A nanobody against the N-terminal helices of a Turicibacter G39P-domain protein

The surface this nanobody covers consists of two helical stretches and the loop between them, near the N-terminus of a Turicibacter protein containing a replicative helicase inhibitor G39P N-terminal domain. It mixes greasy side chains with polar and charged ones. However plausible they seem, all structures and binding effects described here are computed, and none is measured.

Target sequence: MTQLEFTKGMTILSVTYPKFEVDQTTMEVWYSFFEDIRADVFIAAVKSYVRNSKFAPTVNELLSHCEESKVIILNDTLKLMYQQGYFHQGVDDNQAHRNYEKANQWIQYGTEPDWLKDDMRSYRRAQLNQQGQLKLT

Starting nanobody: EVQLQESGGGLVQAGGSLRLSCAASGRGFILLIIGWFRQAPGKEREFVAEINSFGSSTYYADSVKGRFTISRDNAKNTVYLQMNSLKPEDTAVYYCAALDLLRGDYVYWGQGTQVTVSS

Here is the predicted structure of the unmutated complex.
């Protein structure tokens, strides 16, 4: 995730929690803990935390919400992979396990595998065309 | 919620230098992305420079690249525009502005400071 995307999440926290004050050191140190997390995971975690908590998060609390958001996104990704045939006829149990591990690695580390990236792009484009929409957000 | 005040404008000869200051008051300066804009008489307001909240990325209009430097001092809640090798074409009212990241647009504006470059 870029510094801009991280700053957006921190701005949501600052607006939501009056006592959540940050300085330059806080921004730099917190970014070092979150920089490898996908922006969509981080923003979802910030919003989930805000909905469920009266007080501003610690780094650990927000990291835990990031892990929860990764599980949800992983489950959604696996559902799409089932629809694309990654776990059906012509895919043995060993290949299915490897496909699961690669999807999990993508969600954990934010880098889509090339083979999965192309299939997921094609699936998303087909869904958008069926719904008459041109963008995912 | 954020108030911005420019200072440091004035009259300067071509080839000279000025440093503009943008003092921010209010909460959350460290989260702000600050830009400088300028408006010459009879022209539209144009982008000059921008600095991110971390101070790690800067962007410049092509017309000022290499001559102007944007910087920030987070201890003083201030952003600077160092303007070197000034030209008569740099004559304008200079505004600092803050980007509202949630709206995706520059929303908070200072009153402006006049810069006049004589030939």
């Amino acid at each position: 995730m870029t510094q801009l995307e991280f700053t957006k999440g921190m701005t949501i926290l600052s607006v939501t929690y009056p006592k959540f004050e940050v300085d330059q050191t806080t921004m730099e140190v917190w970014y070092s803990f979150f920089e490898d997390i996908r922006a969509d995971v981080f923003i979802a975690a910030v919003k989930s935390y805000v909905r469920n908590s009266k007080f501003a998060p610690t780094v650990n609390e927000l990291l835990s919400h990031c892990e929860e958001s990764k599980v949800i996104i992983l489950n959604d990704t696996l559902k799409l992979m089932y629809q694309q045939g990654y776990f059906h006829q012509g895919v043995d149990d060993n290949q299915a396990h490897r496909n699961y591990e690669k999807a999990n690695q993508w969600i954990q580390y934010g880098t889509e595998p090339d083979w999965l990236k192309d299939d997921m792009r094609s699936y998303r484009r087909a869904q958008l065309n069926q719904q008459g929409q041109l963008k995912l957000t | 919620e954020v108030q911005l005040q420019e200072s440091g404008g004035g009259l300067v000869q071509a080839g000279g230098s000025l440093r503009l200051s943008c003092a921010a008051s209010g909460r959350g300066f460290i989260l702000l992305i600050i830009g400088w804009f300028r408006q010459a008489p009879g022209k539209e307001r144009e982008f000059v420079a921008e600095i991110n909240s971390f101070g790690s990325s800067t962007y410049y209009a092509d017309s000022v690249k290499g001559r102007f430097t944007i910087s920030r001092d987070n201890a003083k809640n201030t952003v600077y525009l160092q303007m070197n090798s000034l030209k008569p074409e740099d004559t304008a009212v200079y505004y600092c502005a803050a980007l509202d990241l949630l709206r995706g647009d520059y929303v908070y504006w200072g009153q402006g400071t006049q810069v006049t470059v004589s030939s």

Numbering runs sequentially along each chain, without antibody conventions. The binder's CDR1 meets the target's loop and both helices, CDR2 lies between the target's Gln3 and Tyr31, and CDR3 rests on the first helix. Mutations are always in the binder, and each mutant is compared with the parent, the best design so far.

The first mutant is Ile30→Met/Phe54→Arg. Ile30 lies against the target's Val22, Asp23, Gln24 and Met27, and Phe54 against its Gln3, Phe6, Met27, Glu28 and Tyr31. The pair is predicted to be severely damaging, leaving no reliable pose. Arginine may suit that partly aromatic patch poorly, despite Glu28, though methionine could also contribute.

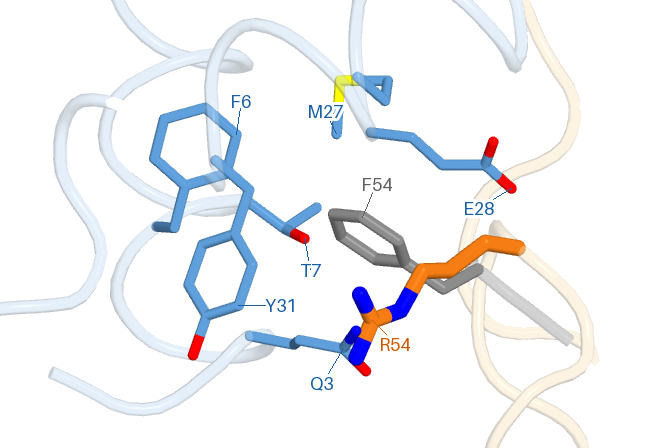
Phe54→Arg overlaid on the parent's pose near target Phe6, Met27 and Tyr31, with the old side chain gray, the new one orange and target residues blue. Each close-up shows one of several predicted models, with close polar atoms joined by dashes; some don't hold up in repeat predictions, and the text doesn't count them.

Ile30→Val/Leu101→Val shortens the same CDR1 residue and a CDR3 leucine that touches the target's Thr7. This is a better predicted binder and becomes the parent. Val30 keeps isoleucine's partners, while Val101 now meets the target's Lys8 and Thr11. Compact valine may sit better against the helix, even though the binder's Arg27 loses contacts with target Ser14, Tyr17 and Pro18.

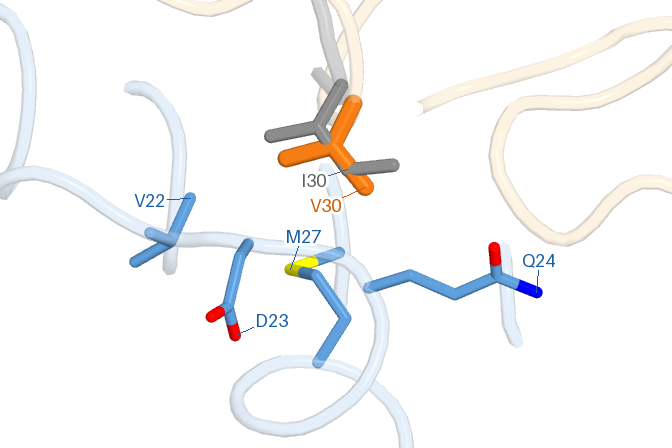
Ile30→Val beside target Val22, Asp23, Gln24 and Met27.

In Arg27→Ile/Leu31→Ala, the arginine only grazes the target's Pro18 in this parent, and the leucine nestles among its Met10, Val22 and Met27. The mutations are expected to reduce affinity sharply, and no convincing complex emerges. Alanine probably leaves a hydrophobic hollow unfilled, and isoleucine cannot offer arginine's hydrogen bonds.

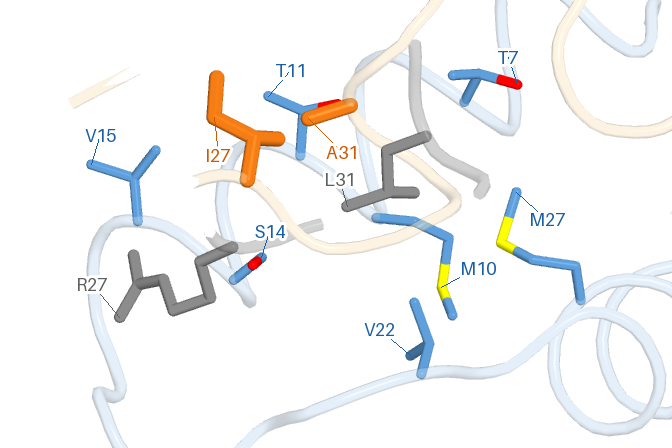
Leu31→Ala/Arg27→Ile overlaid on the parent's pose near target Met10, Ser14, Val22 and Met27.

Leu31→Phe/Phe54→Lys alters both residues that flank the target's Met27, the leucine also touching Met10 and the phenylalanine Phe6. It is a far poorer predicted binder, with no dependable placement. Crowding at position 31 and a charge in place of the ring at 54 are both possible causes.

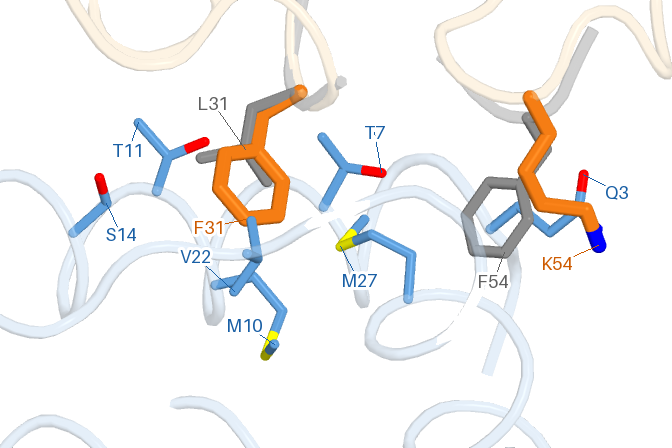
Leu31→Phe/Phe54→Lys overlaid on the parent's pose near target Gln3, Met10, Val22 and Met27.

Leu31→Asp/Ser53→Gly replaces the same leucine and a serine that hydrogen-bonds to the target's Thr7. This is expected to hurt badly, and the pose becomes uncertain. Burying a carboxylate among methionines and valine is generally costly, and glycine has no hydroxyl for Thr7.

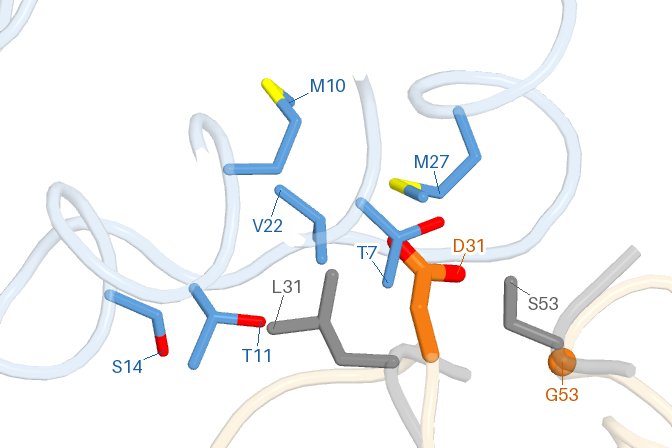
Leu31→Asp/Ser53→Gly overlaid on the parent's pose near target Thr7, Met10, Val22 and Met27.

Val30→Tyr/Ser53→Met enlarges the residue beside the target's Val22 and Gln24, along with the serine bonded to its Thr7. The result is predicted to be highly damaging, without a trustworthy pose. The added bulk may hold the surfaces apart, and methionine cannot replace serine's hydrogen bond.

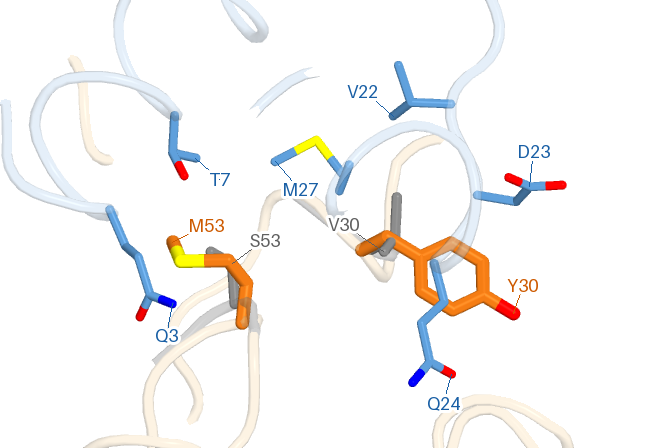
Val30→Tyr/Ser53→Met with target Thr7, Val22, Gln24 and Met27.

Leu31→Phe/Ile33→Leu changes the leucine facing the target's Met10, Val22 and Met27, and an isoleucine that brushes its Leu4. The mutant is a poorer predicted binder. Phe31 keeps leucine's partners and adds the target's Thr7 and Ser14, Leu33 stays marginal, and the binder's Val101 loses Lys8. The ring may nudge the interface out of register. Since a pose survives here, Lys54 looks the likelier cause of the earlier collapse with Phe31.

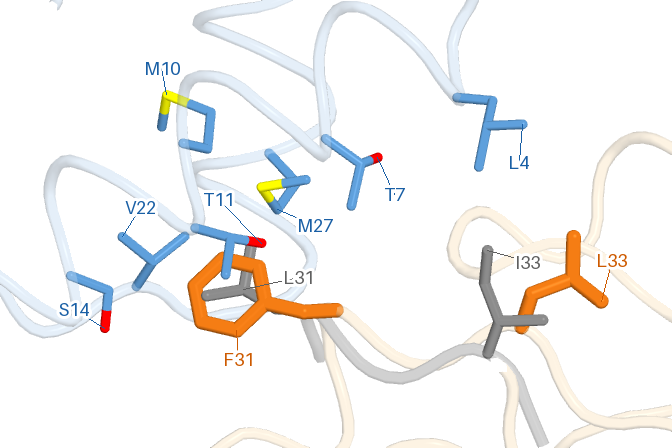
Leu31→Phe/Ile33→Leu with target Leu4, Thr7, Met10, Ser14 and Met27.

Asn52→Ser/Phe54→Gln substitutes an asparagine hydrogen-bonded to the target's Gln3 and the ring lying against its Phe6 and Tyr31. Predicted affinity falls steeply, and no credible pose remains. Serine may be too short to reach Gln3, and glutamine lacks a broad nonpolar face.

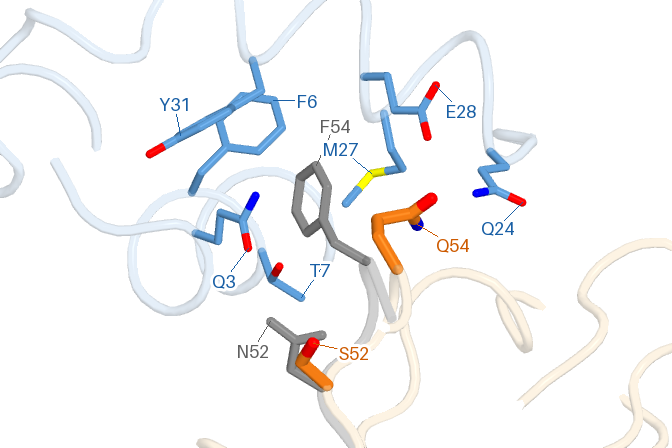
Phe54→Gln/Asn52→Ser overlaid on the parent's pose near target Gln3, Phe6, Met27 and Tyr31.

Ser53→Asn/Ser56→Thr modifies two serines, hydrogen-bonded to the target's Thr7 and Gln3 respectively. It is expected to enhance affinity and is carried forward. Both bonds persist, and Asn53 also presses against Thr7. Elsewhere, the binder's Arg27 regains its bond to Ser14, and Val101 adds Leu4 and Thr7. Slightly larger polar groups seem to tighten the fit without giving up hydrogen bonding.

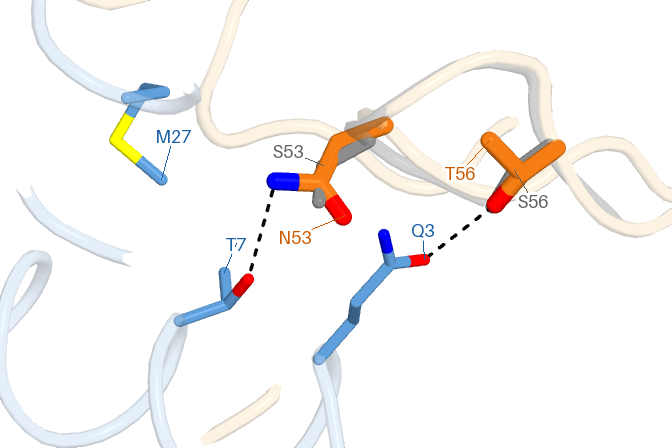
Ser53→Asn/Ser56→Thr beside target Gln3, Thr7 and Met27.

Next comes Arg27→Val/Phe54→Tyr. The arginine now bonds to the backbone of the target's Ser14, Pro18 and Phe20, while the phenylalanine occupies its patch by Phe6 and Met27. The pair is expected to hurt greatly. Val27 scarcely reaches Ser14, Tyr54 retains only Gln3, and the binder's Val30, Asn52 and Asn53 all lose contacts. Valine cannot bridge to the loop backbone, and tyrosine's hydroxyl may not fit the patch.

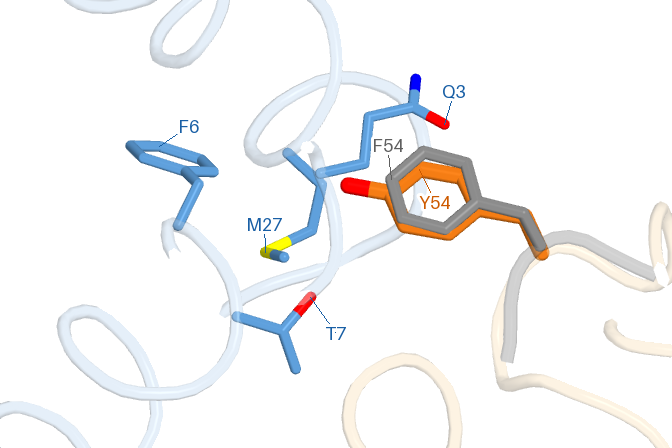
Phe54→Tyr near target Gln3, Phe6, Thr7 and Met27, with the parent overlaid on the mutant's pose.

Asn53→Ser/Val101→Leu restores two starting residues, replacing the asparagine on the target's Thr7 and the valine spanning its Leu4, Thr7, Lys8 and Thr11. The reversal is predicted to be damaging. Ser53 keeps the hydrogen bond but not the packing, and Leu101 touches only Thr7. At least one of Asn53 and Val101 therefore appears to matter, probably through a closer fit to the helix.

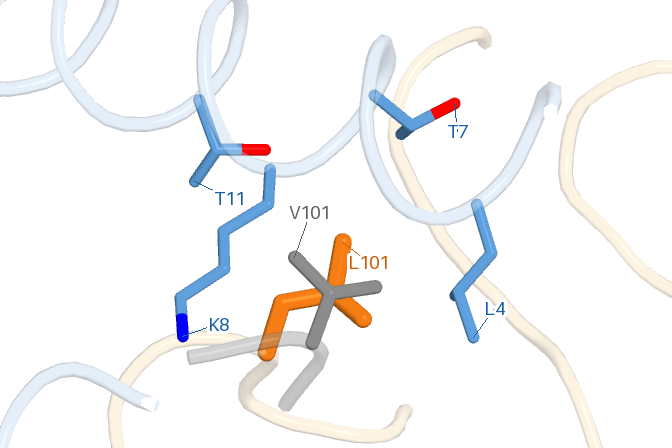
Val101→Leu beside target Leu4, Thr7, Lys8 and Thr11.

Leu32→Tyr/Ile34→Met involves two CDR1 residues with no lasting contact with the target. The change is predicted to be advantageous, and this mutant becomes the parent. Neither new residue makes steady contact either, so the interface does not explain the gain. Better support for the loop is one possibility.

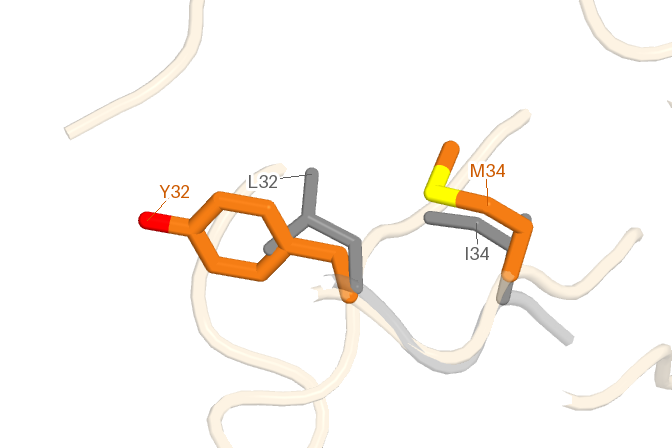
Leu32→Tyr/Ile34→Met, with no target residue near enough to be drawn.

Ile33→Tyr/Leu102→Ser exchanges the isoleucine skimming the target's Leu4 and a leucine resting on its Lys8, Thr11 and Ile12. This is expected to reduce affinity. Tyr33 does settle against Leu4, but Ser102 hardly touches the helix, and the binder's Asn52, Asn53 and Val101 lose contacts. The lost nonpolar cover plausibly outweighs what tyrosine adds.

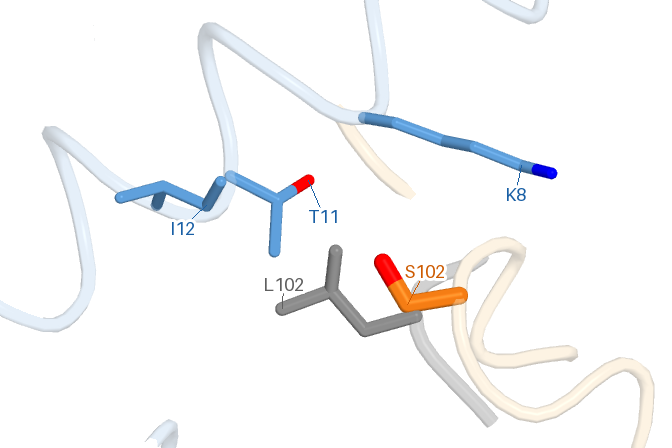
Leu102→Ser beside target Lys8, Thr11 and Ile12.

Val30→Ile/Ser57→Thr adds a carbon to the valine by the target's Val22 and Met27, and to a serine with no steady partner. The pair is predicted to be tolerated, with no real gain, so the parent stays. Ile30 meets the same residues as valine, and Thr57 remains disengaged. This hints that the earlier benefit of Val30 with Val101 came mainly from position 101.

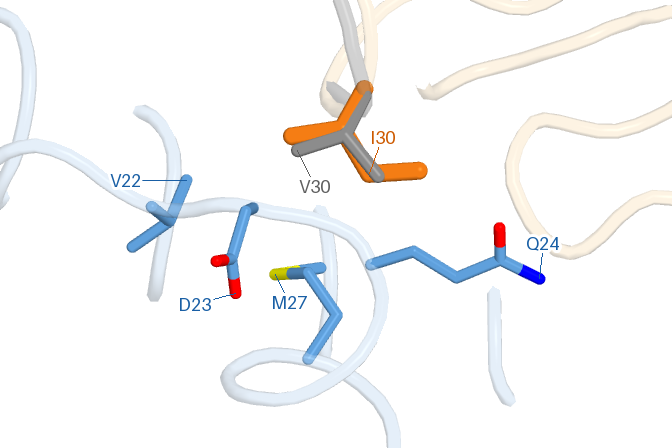
Val30→Ile beside target Val22, Asp23, Gln24 and Met27.

Leu31→His/Leu102→Asp replaces the leucine by the target's Met10 and the one by its Ile12. It is a much poorer predicted binder and cannot be placed with confidence. Polar groups probably suit neither site, even with the target's Lys8 available to aspartate.

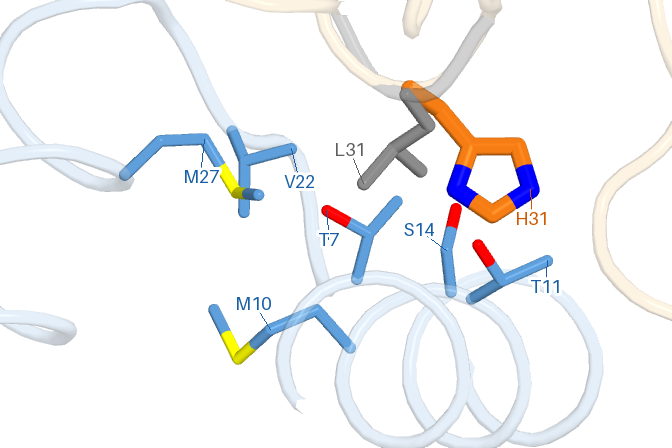
Leu31→His overlaid on the parent's pose near target Met10, Val22 and Met27.

Leu31→Thr/Phe54→Ile puts β-branched residues in the two positions flanking the target's Met27. The mutations are expected to hurt. Thr31 only skims the target's Thr7 and Thr11. Ile54 touches Gln3 and Gln24, bonding to the latter through backbone, but leaves Phe6 and Tyr31, and the binder's Asn52 and Thr56 lose their bonds to Gln3. Both replacements seem too small to fill their sites.

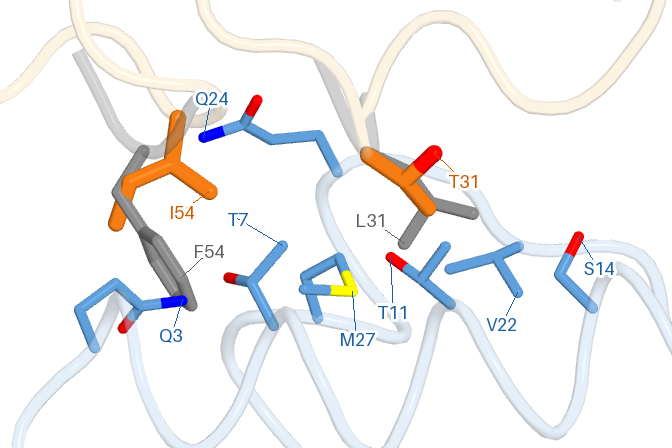
Phe54→Ile/Leu31→Thr with target Gln3, Thr7, Thr11, Gln24 and Met27.

Val30→Tyr/Leu102→Val enlarges the valine lying on the target's Val22, Asp23, Gln24 and Met27, and shortens the leucine on its Lys8, Thr11 and Ile12. Affinity is expected to drop. Tyr30 misses Met27 and Val102 keeps only Thr11, which the binder's Leu31 gains and Val101 loses. Tyrosine may be too bulky for its site and valine too short.

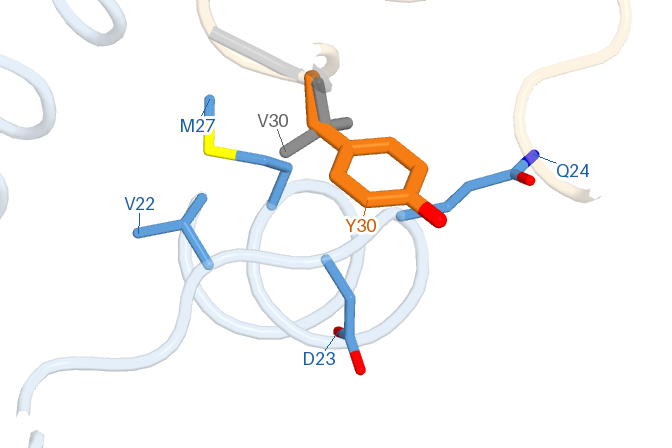
Val30→Tyr beside target Val22, Asp23, Gln24 and Met27.

The best design overall carries Ile30→Val/Leu32→Tyr/Ile34→Met/Ser53→Asn/Ser56→Thr/Leu101→Val. It is a far better predicted binder than the starting nanobody, and its interface is modelled with confidence.

Final nanobody: EVQLQESGGGLVQAGGSLRLSCAASGRGFVLYIMGWFRQAPGKEREFVAEINNFGTSTYYADSVKGRFTISRDNAKNTVYLQMNSLKPEDTAVYYCAALDVLRGDYVYWGQGTQVTVSS

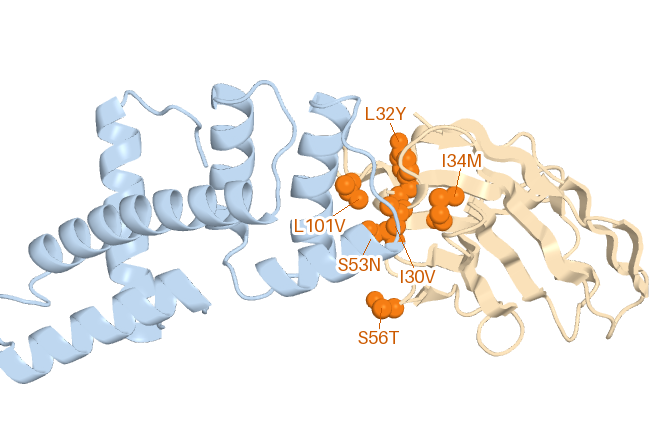
The whole final complex, with the target pale blue, the binder pale orange and side chains that differ from the start as orange spheres.

For this target, the predictions favor a hydrophobic center made of the binder's Leu31, against Met10, Val22 and Met27, and Phe54, against Phe6, Met27 and Tyr31. Every mutant altering either fares worse, although mutations always come in pairs, so individual contributions are inferred. Binder position 30 takes valine or isoleucine, and compact Val101 with longer Leu102 covers the first helix.

Around this center, the predictions favor hydrogen-bonding side chains on the binder: Arg27 for the target's loop backbone, Asn52 and Thr56 for its Gln3, and Asn53 for its Thr7. Tyr32 and Met34 are favored together, without steady contact. Best avoided are charged, polar or resized residues at binder positions 31 and 54, tyrosine at 30, short or polar residues at 102, and aliphatic replacements for Arg27.